Side-chain edits in a minibinder for a bacterial UPF0033 protein

A proline at the start of a helix, directly after a loop cysteine, is the landmark of the binding site on this bacterial UPF0033 domain-containing protein. The rest of the site is mostly helical and mixes leucines with polar and charged residues.

Target sequence: MDHGNEIFDLRGQICPSTLLTALKKVNEKKEQLKDGLILEFKVDNRDAINTIPESATRMGYRFDVEKSHGFYKIKIYK

Starting minibinder, 67 residues: NPPPASPAGRARKAKLRRELRAFLNRMLRKHFRRLVRQGMSKAAARREVARQDREFRKILRWILRNQ

All structures here are computed rather than measured, so every effect on binding is a prediction too.

The binder meets the site with two helices. The first runs past the target's Arg58, Ser55, Glu54, Thr51 and Asp47 to the proline, Pro16. The second returns from Pro16 along the target's Leu20, Lys24 and Asn27 to its Lys30. Each mutant is compared with the parent sequence, meaning the best design up to that point.

Phe23Lys, set against the parent sequence, is predicted to be equivalent. In the first helix, the phenylalanine rests on the target's Leu19, Thr51 and Glu54. Lysine keeps only Glu54 but forms a salt bridge with it, which may offset the lost packing. Farther away, the binder's Ile63 and Asn66 stop packing against target Asn27, and its Gln67 reaches target Met59. The edit is not kept.

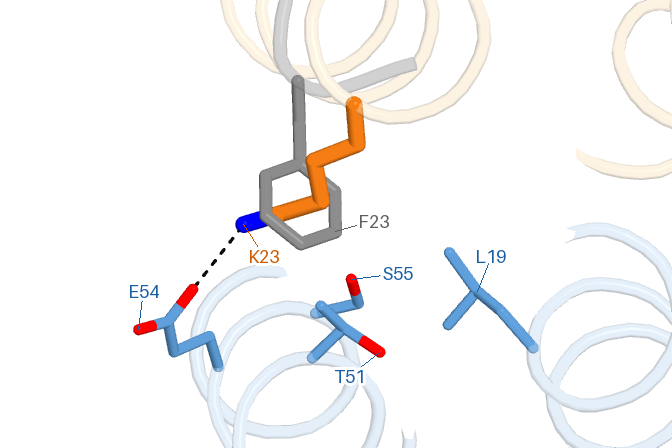
Phe23Lys, with the old side chain in gray, the new one in orange, and target Leu19, Thr51, Glu54 and Ser55 in blue. In every panel, a dashed line is a polar contact in that particular model; a bond that most other predictions lack is treated as absent in the text.

The modeled reading of Lys30Asn is probably no real difference in affinity. The binder's lysine, later in the first helix, forms a salt bridge with target Asp47, whereas the shorter, neutral asparagine finds no lasting partner. The binder's Arg34 also pairs with Asp47, which may make this bridge dispensable. Lysine stays.

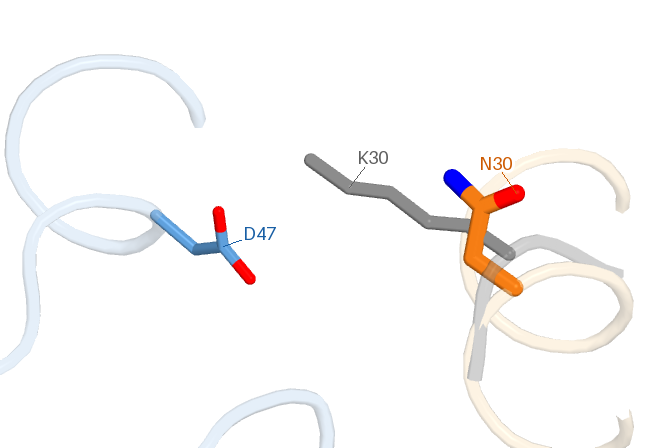
Lys30Asn in the binder, shown with target Asp47.

On this target, Phe56Tyr is predicted to be a wash. This ring in the second helix lies against target Leu20. Tyrosine holds that contact and extends to the target's Pro16 and Ser17, while binder Leu16 picks up target Met59. Touching more of the surface brings no evident benefit here, and the parent sequence stands.

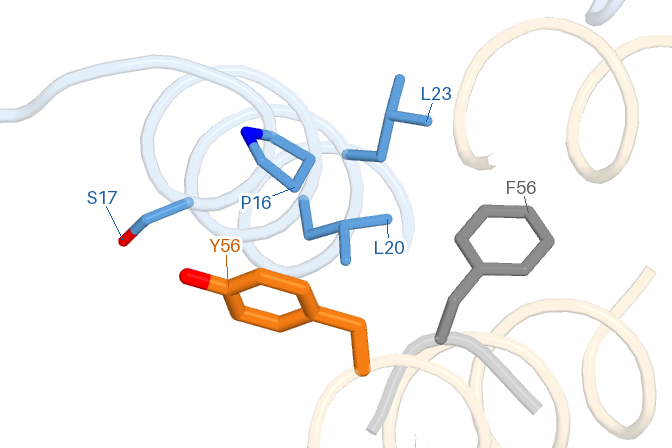
Phe56Tyr with target Pro16, Ser17, Leu20 and Leu23.

After Ile59Asp, the binder is expected to bind as before. One turn along the second helix, isoleucine contacts the target's Leu20 and Lys24. Aspartate gives up the leucine and makes a salt bridge with the lysine, plausibly an even trade. Elsewhere, binder Leu24 replaces His31 in packing against target Pro16, and the backbone of binder Ile63 gains a hydrogen bond to target Asn27. Isoleucine is retained.

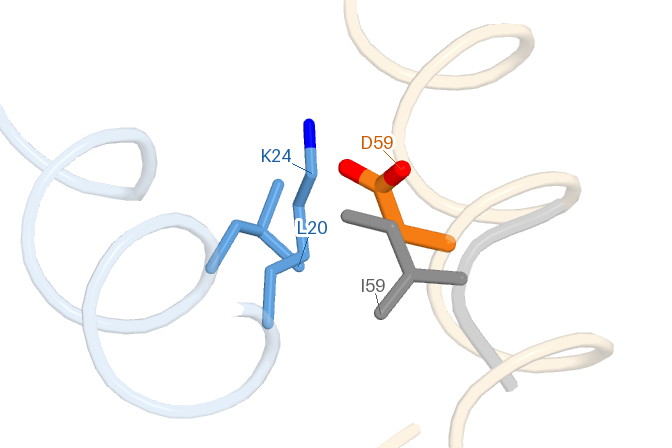
Ile59Asp with target Leu20 and Lys24.

Leu20Arg yields a binder predicted to grip the target less firmly than the parent sequence does. The binder's Leu20, in the first helix, sits against the small target residue Ser55. The mutant cannot be placed reliably on the target, so its contacts are unknown. A long, charged side chain may be hard to fit where the helices approach closely. The edit is dropped.

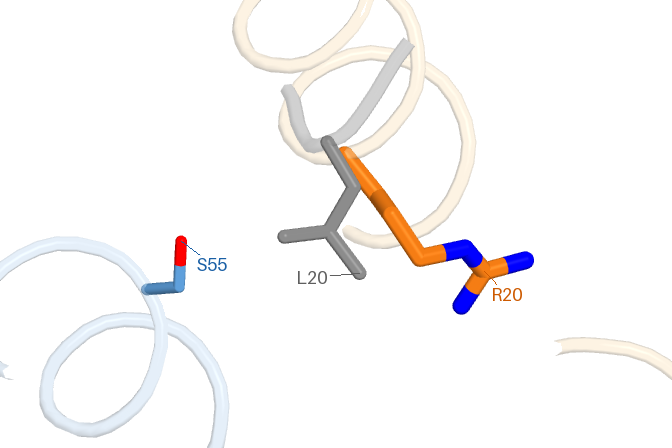
Leu20Arg laid onto the pose of the parent sequence, with target Ser55.

Lys30His versus the parent sequence comes out equivalent in the prediction. Like asparagine, histidine loses the salt bridge to target Asp47 and makes no persistent contact of its own, although binder Phe56 now touches target Leu19. The bridge again appears optional, and the parent sequence is unchanged.

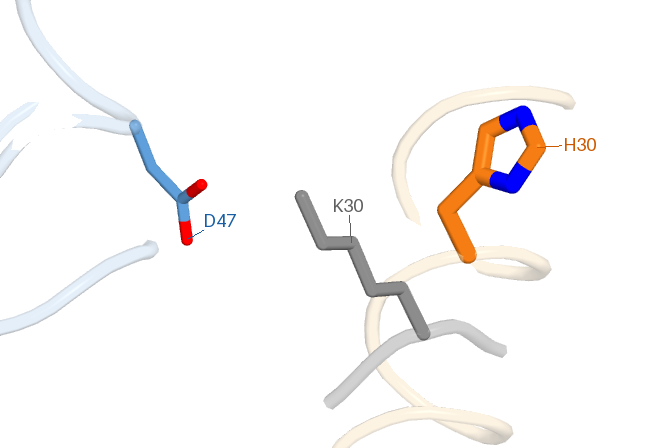
Lys30His in the binder, shown with target Asp47.

For Asn66Phe, the computed verdict is probably a loss in affinity. Near the end of the second helix, the asparagine leans on target Asn27 while its backbone hydrogen-bonds to target Lys30. No dependable bound arrangement emerges with phenylalanine. A large nonpolar ring may be a poor match for this polar edge of the site, and asparagine stays.

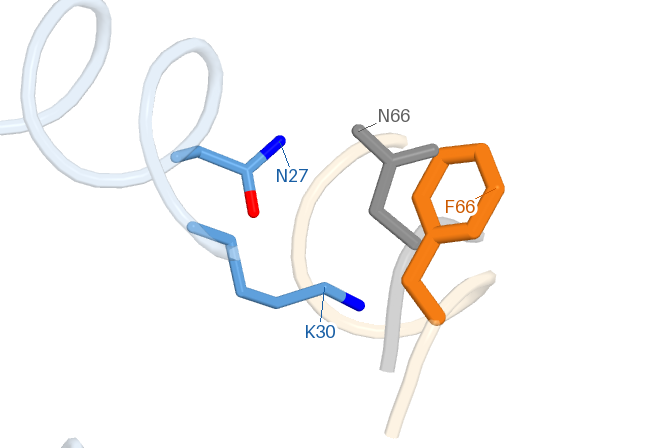
Asn66Phe with target Asn27 and Lys30.

Lys42Arg is a probable wash on the modeled target. Neither side chain makes a sustained contact with the target from this position in the second helix, and both are positively charged, so the interface has little to respond to. The edit is set aside.

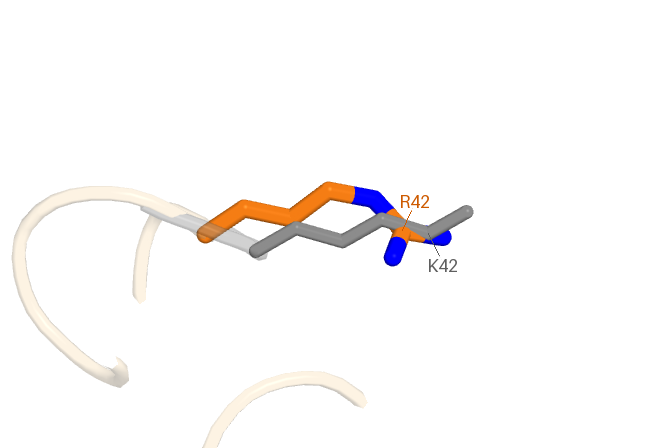
Lys42Arg, with no target residue near enough to be drawn.

With Glu19Asp in place, predicted binding remains much as it was. Both acids lie against target Arg58 from the first helix. Shortening the side chain by a methylene group preserves its charge and this contact, which may explain the tolerance. Glutamate is retained.

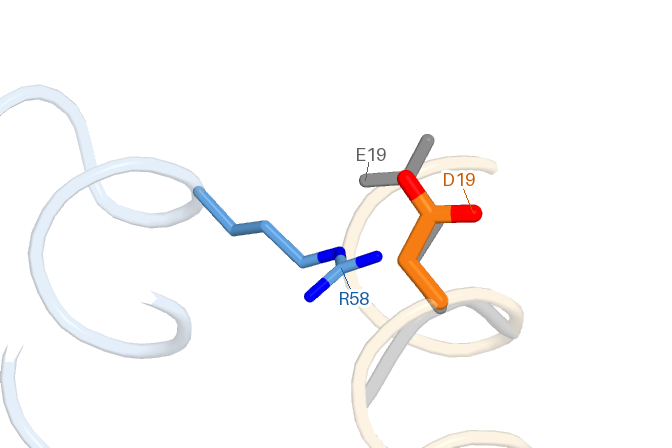
Glu19Asp with target Arg58.

Lys30Arg gives a binder expected to hold the target just as firmly as the parent sequence. Arginine preserves the positive charge and the salt bridge to target Asp47. Since mutants with and without the bridge fare alike, this binder position seems to contribute little. Lysine again stays.

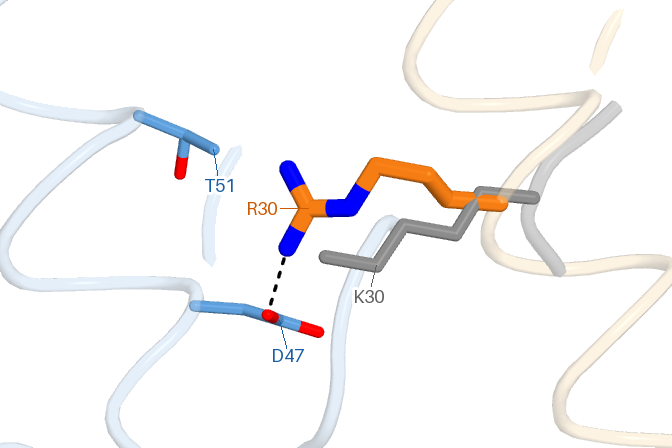
Lys30Arg in the binder, shown with target Asp47 and Thr51.

Leu16Gln, compared with the parent sequence, is predicted to be weaker. Early in the first helix, the leucine packs against target Arg58, whose side chain offers a hydrocarbon stem as well as a charged tip. The mutant has no trustworthy modeled placement, but glutamine's polar amide may be less suited to such packing. The edit is discarded.

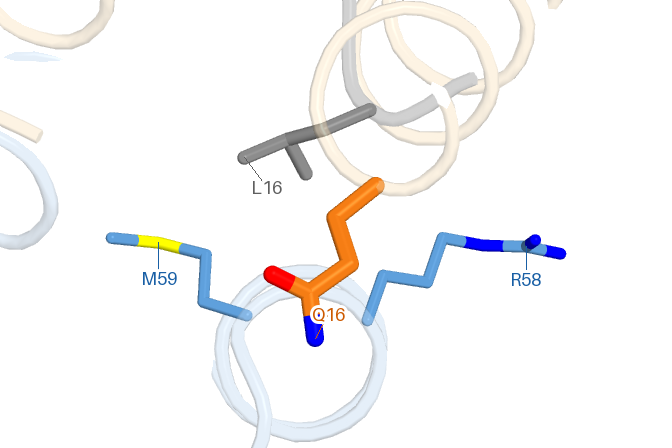
Leu16Gln with target Arg58 and Met59.

The prediction for Ile63Met reads as a probable loss in affinity. Isoleucine, in the second helix, fits against the target's Leu23 and Asn27. With methionine the bound position is too uncertain to assign contacts. Both residues are hydrophobic, so the difference may lie in shape, a compact branched side chain giving way to a longer, flexible one. Isoleucine remains.

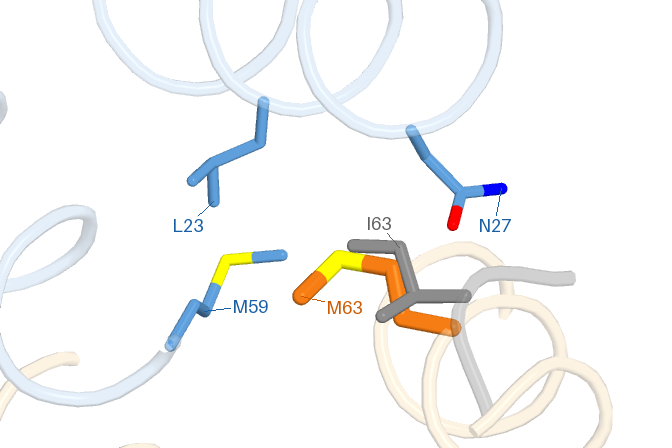
Ile63Met with target Leu23, Asn27 and Met59.

On this target, Trp62Ser is predicted to be a large improvement. The tryptophan in the second helix spreads over the target's Lys24, Asn27 and Glu28, all polar or charged. Serine exchanges that packing for a hydrogen bond to Asn27. A turn away, binder Asn66 gains a hydrogen bond to the backbone of target Asn27 and packs against target Lys30. Removing the bulky ring may let this end of the helix settle into a better polar fit. This mutant becomes the parent sequence.

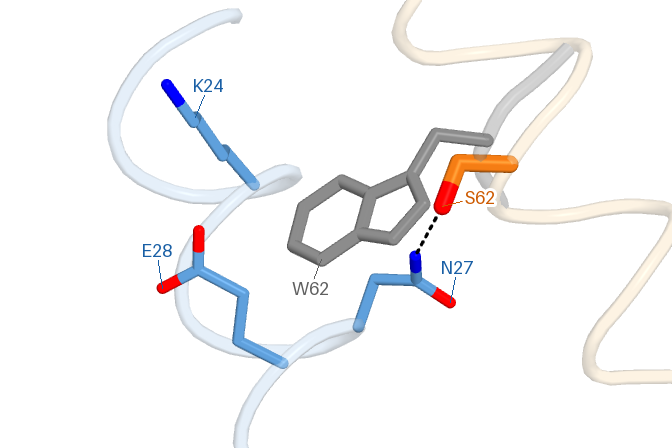
Trp62Ser with target Lys24, Asn27 and Glu28.

After Ile63His, the binder is expected to bind far more loosely. In the new parent sequence, isoleucine contacts the target's Asn27 and Met59. Histidine leaves Asn27, stays against Met59 and hydrogen-bonds to that residue's backbone, while its own backbone bonds to target Lys30. Some packing appears elsewhere, but binder Asn66 loses its hydrogen bonds to target Asn27. The disruption around Asn27 plausibly outweighs the additions, and the edit is dropped.

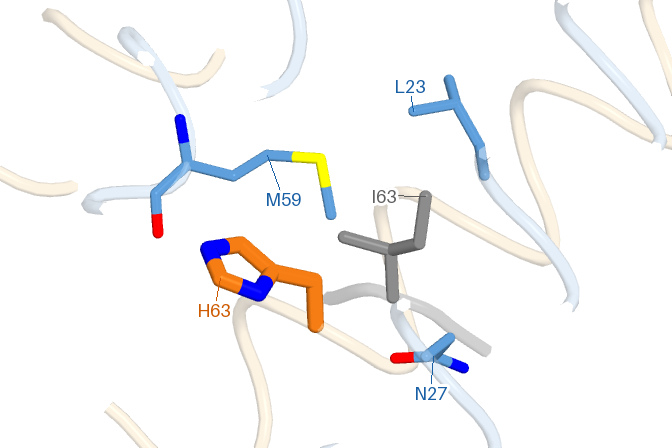
Ile63His with target Leu23, Asn27 and Met59.

Phe23Ile yields a binder predicted to grip the target much more firmly than the parent sequence. Isoleucine keeps the target's Thr51 and Glu54, releases Leu19 and reaches Ser55. In addition, binder Leu28 now meets target Pro16, and binder Ile59 meets target Leu23. A smaller nonpolar side chain may allow both helices to seat better. Removing the ring is apparently not enough, since lysine brings no gain in the starting design. The edit is carried forward with Trp62Ser.

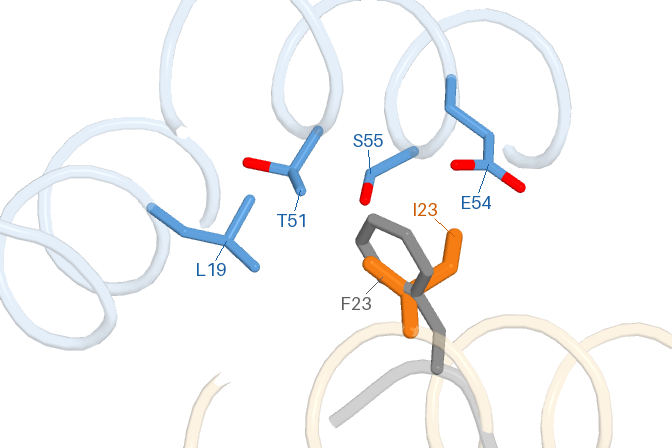
Phe23Ile with target Leu19, Thr51, Glu54 and Ser55.

Ile59Leu against this updated parent sequence is computed to be equivalent. Both isomers cover the target's Leu20, Leu23 and Lys24, so this patch seems indifferent to where the side chain branches. The parent sequence keeps isoleucine.

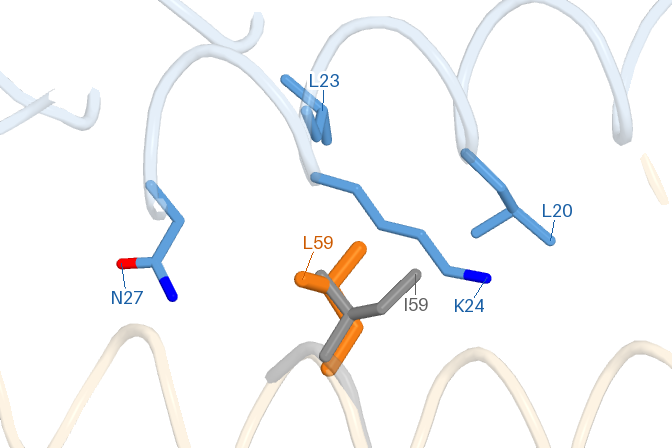
Ile59Leu with target Leu20, Leu23, Lys24 and Asn27.

The modeled verdict on Met27Val is probably no real change in affinity. From the first helix, methionine touches the target's Cys15, Pro16, Asp47 and Thr51. The shorter valine loses only Asp47, suggesting that nonpolar contact with the others is sufficient. Methionine is retained.

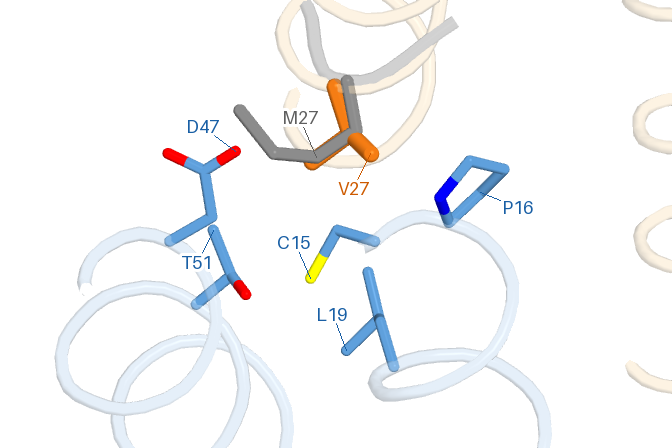
Met27Val with target Cys15, Pro16, Leu19, Asp47 and Thr51.

Ile59Tyr on this target is predicted to be a severe impairment. Tyrosine still contacts the target's Leu20 and Lys24 but loses Leu23. Binder Asn66 shifts its packing from target Lys30 to Asn27, and the binder's own Lys30 stops packing against target Asp47. Polarity alone is an unlikely cause, because aspartate is tolerated here in the starting design. More plausibly, the large ring displaces the helix. The edit is not kept.

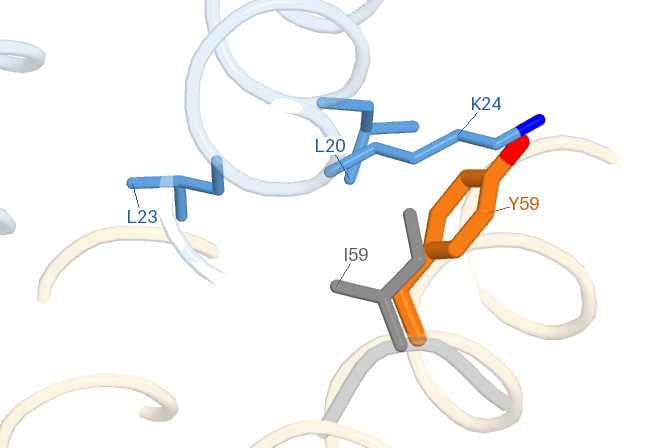
Ile59Tyr with target Leu20, Leu23 and Lys24.

The best design of the series combines Phe23Ile and Trp62Ser, and it is predicted to bind far better than the starting minibinder.

Final sequence: NPPPASPAGRARKAKLRRELRAILNRMLRKHFRRLVRQGMSKAAARREVARQDREFRKILRSILRNQ

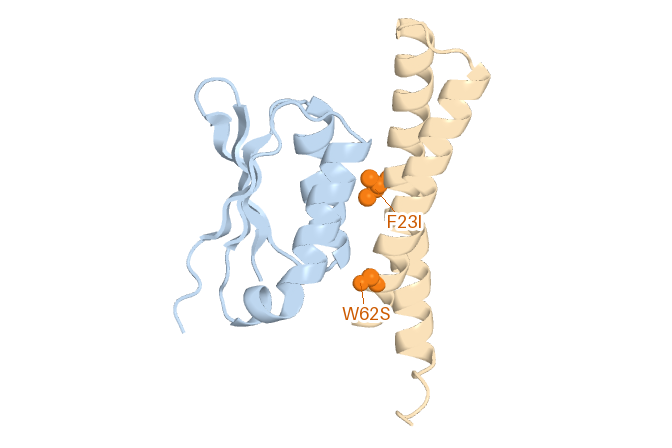
The final complex, with the target in pale blue, the binder in pale orange, and the side chains from Phe23Ile and Trp62Ser as orange spheres.

Along the binder's first helix, the predictions favor medium-sized aliphatic side chains: Leu16 against the target's Arg58 and Met59, Leu20 against its Ser55, and Ile23 against its Thr51, Glu54 and Ser55. Either methionine or valine serves at position 27, beside target Pro16. Salt bridges flank this strip, joining binder Glu19 to target Arg58, binder Arg26 to target Glu54, and binder Lys30 and Arg34 to target Asp47. The bridge from position 30 appears dispensable, while Arg26 and Arg34 are untested.

Along the second helix, the predictions favor isoleucine or leucine at position 59, over the target's Leu20, Leu23 and Lys24, and accept phenylalanine or tyrosine at 56. Around target Asn27 they prefer a small hydrogen-bonding serine at 62, isoleucine at 63 and asparagine at 66. The binder residues to avoid are glutamine at 16, arginine at 20, methionine or histidine at 63, and the bulky aromatic rings tried at 23, 59, 62 and 66. As modeled, this target suits a binder with compact nonpolar packing through the middle of the site and small polar side chains at the Asn27 edge.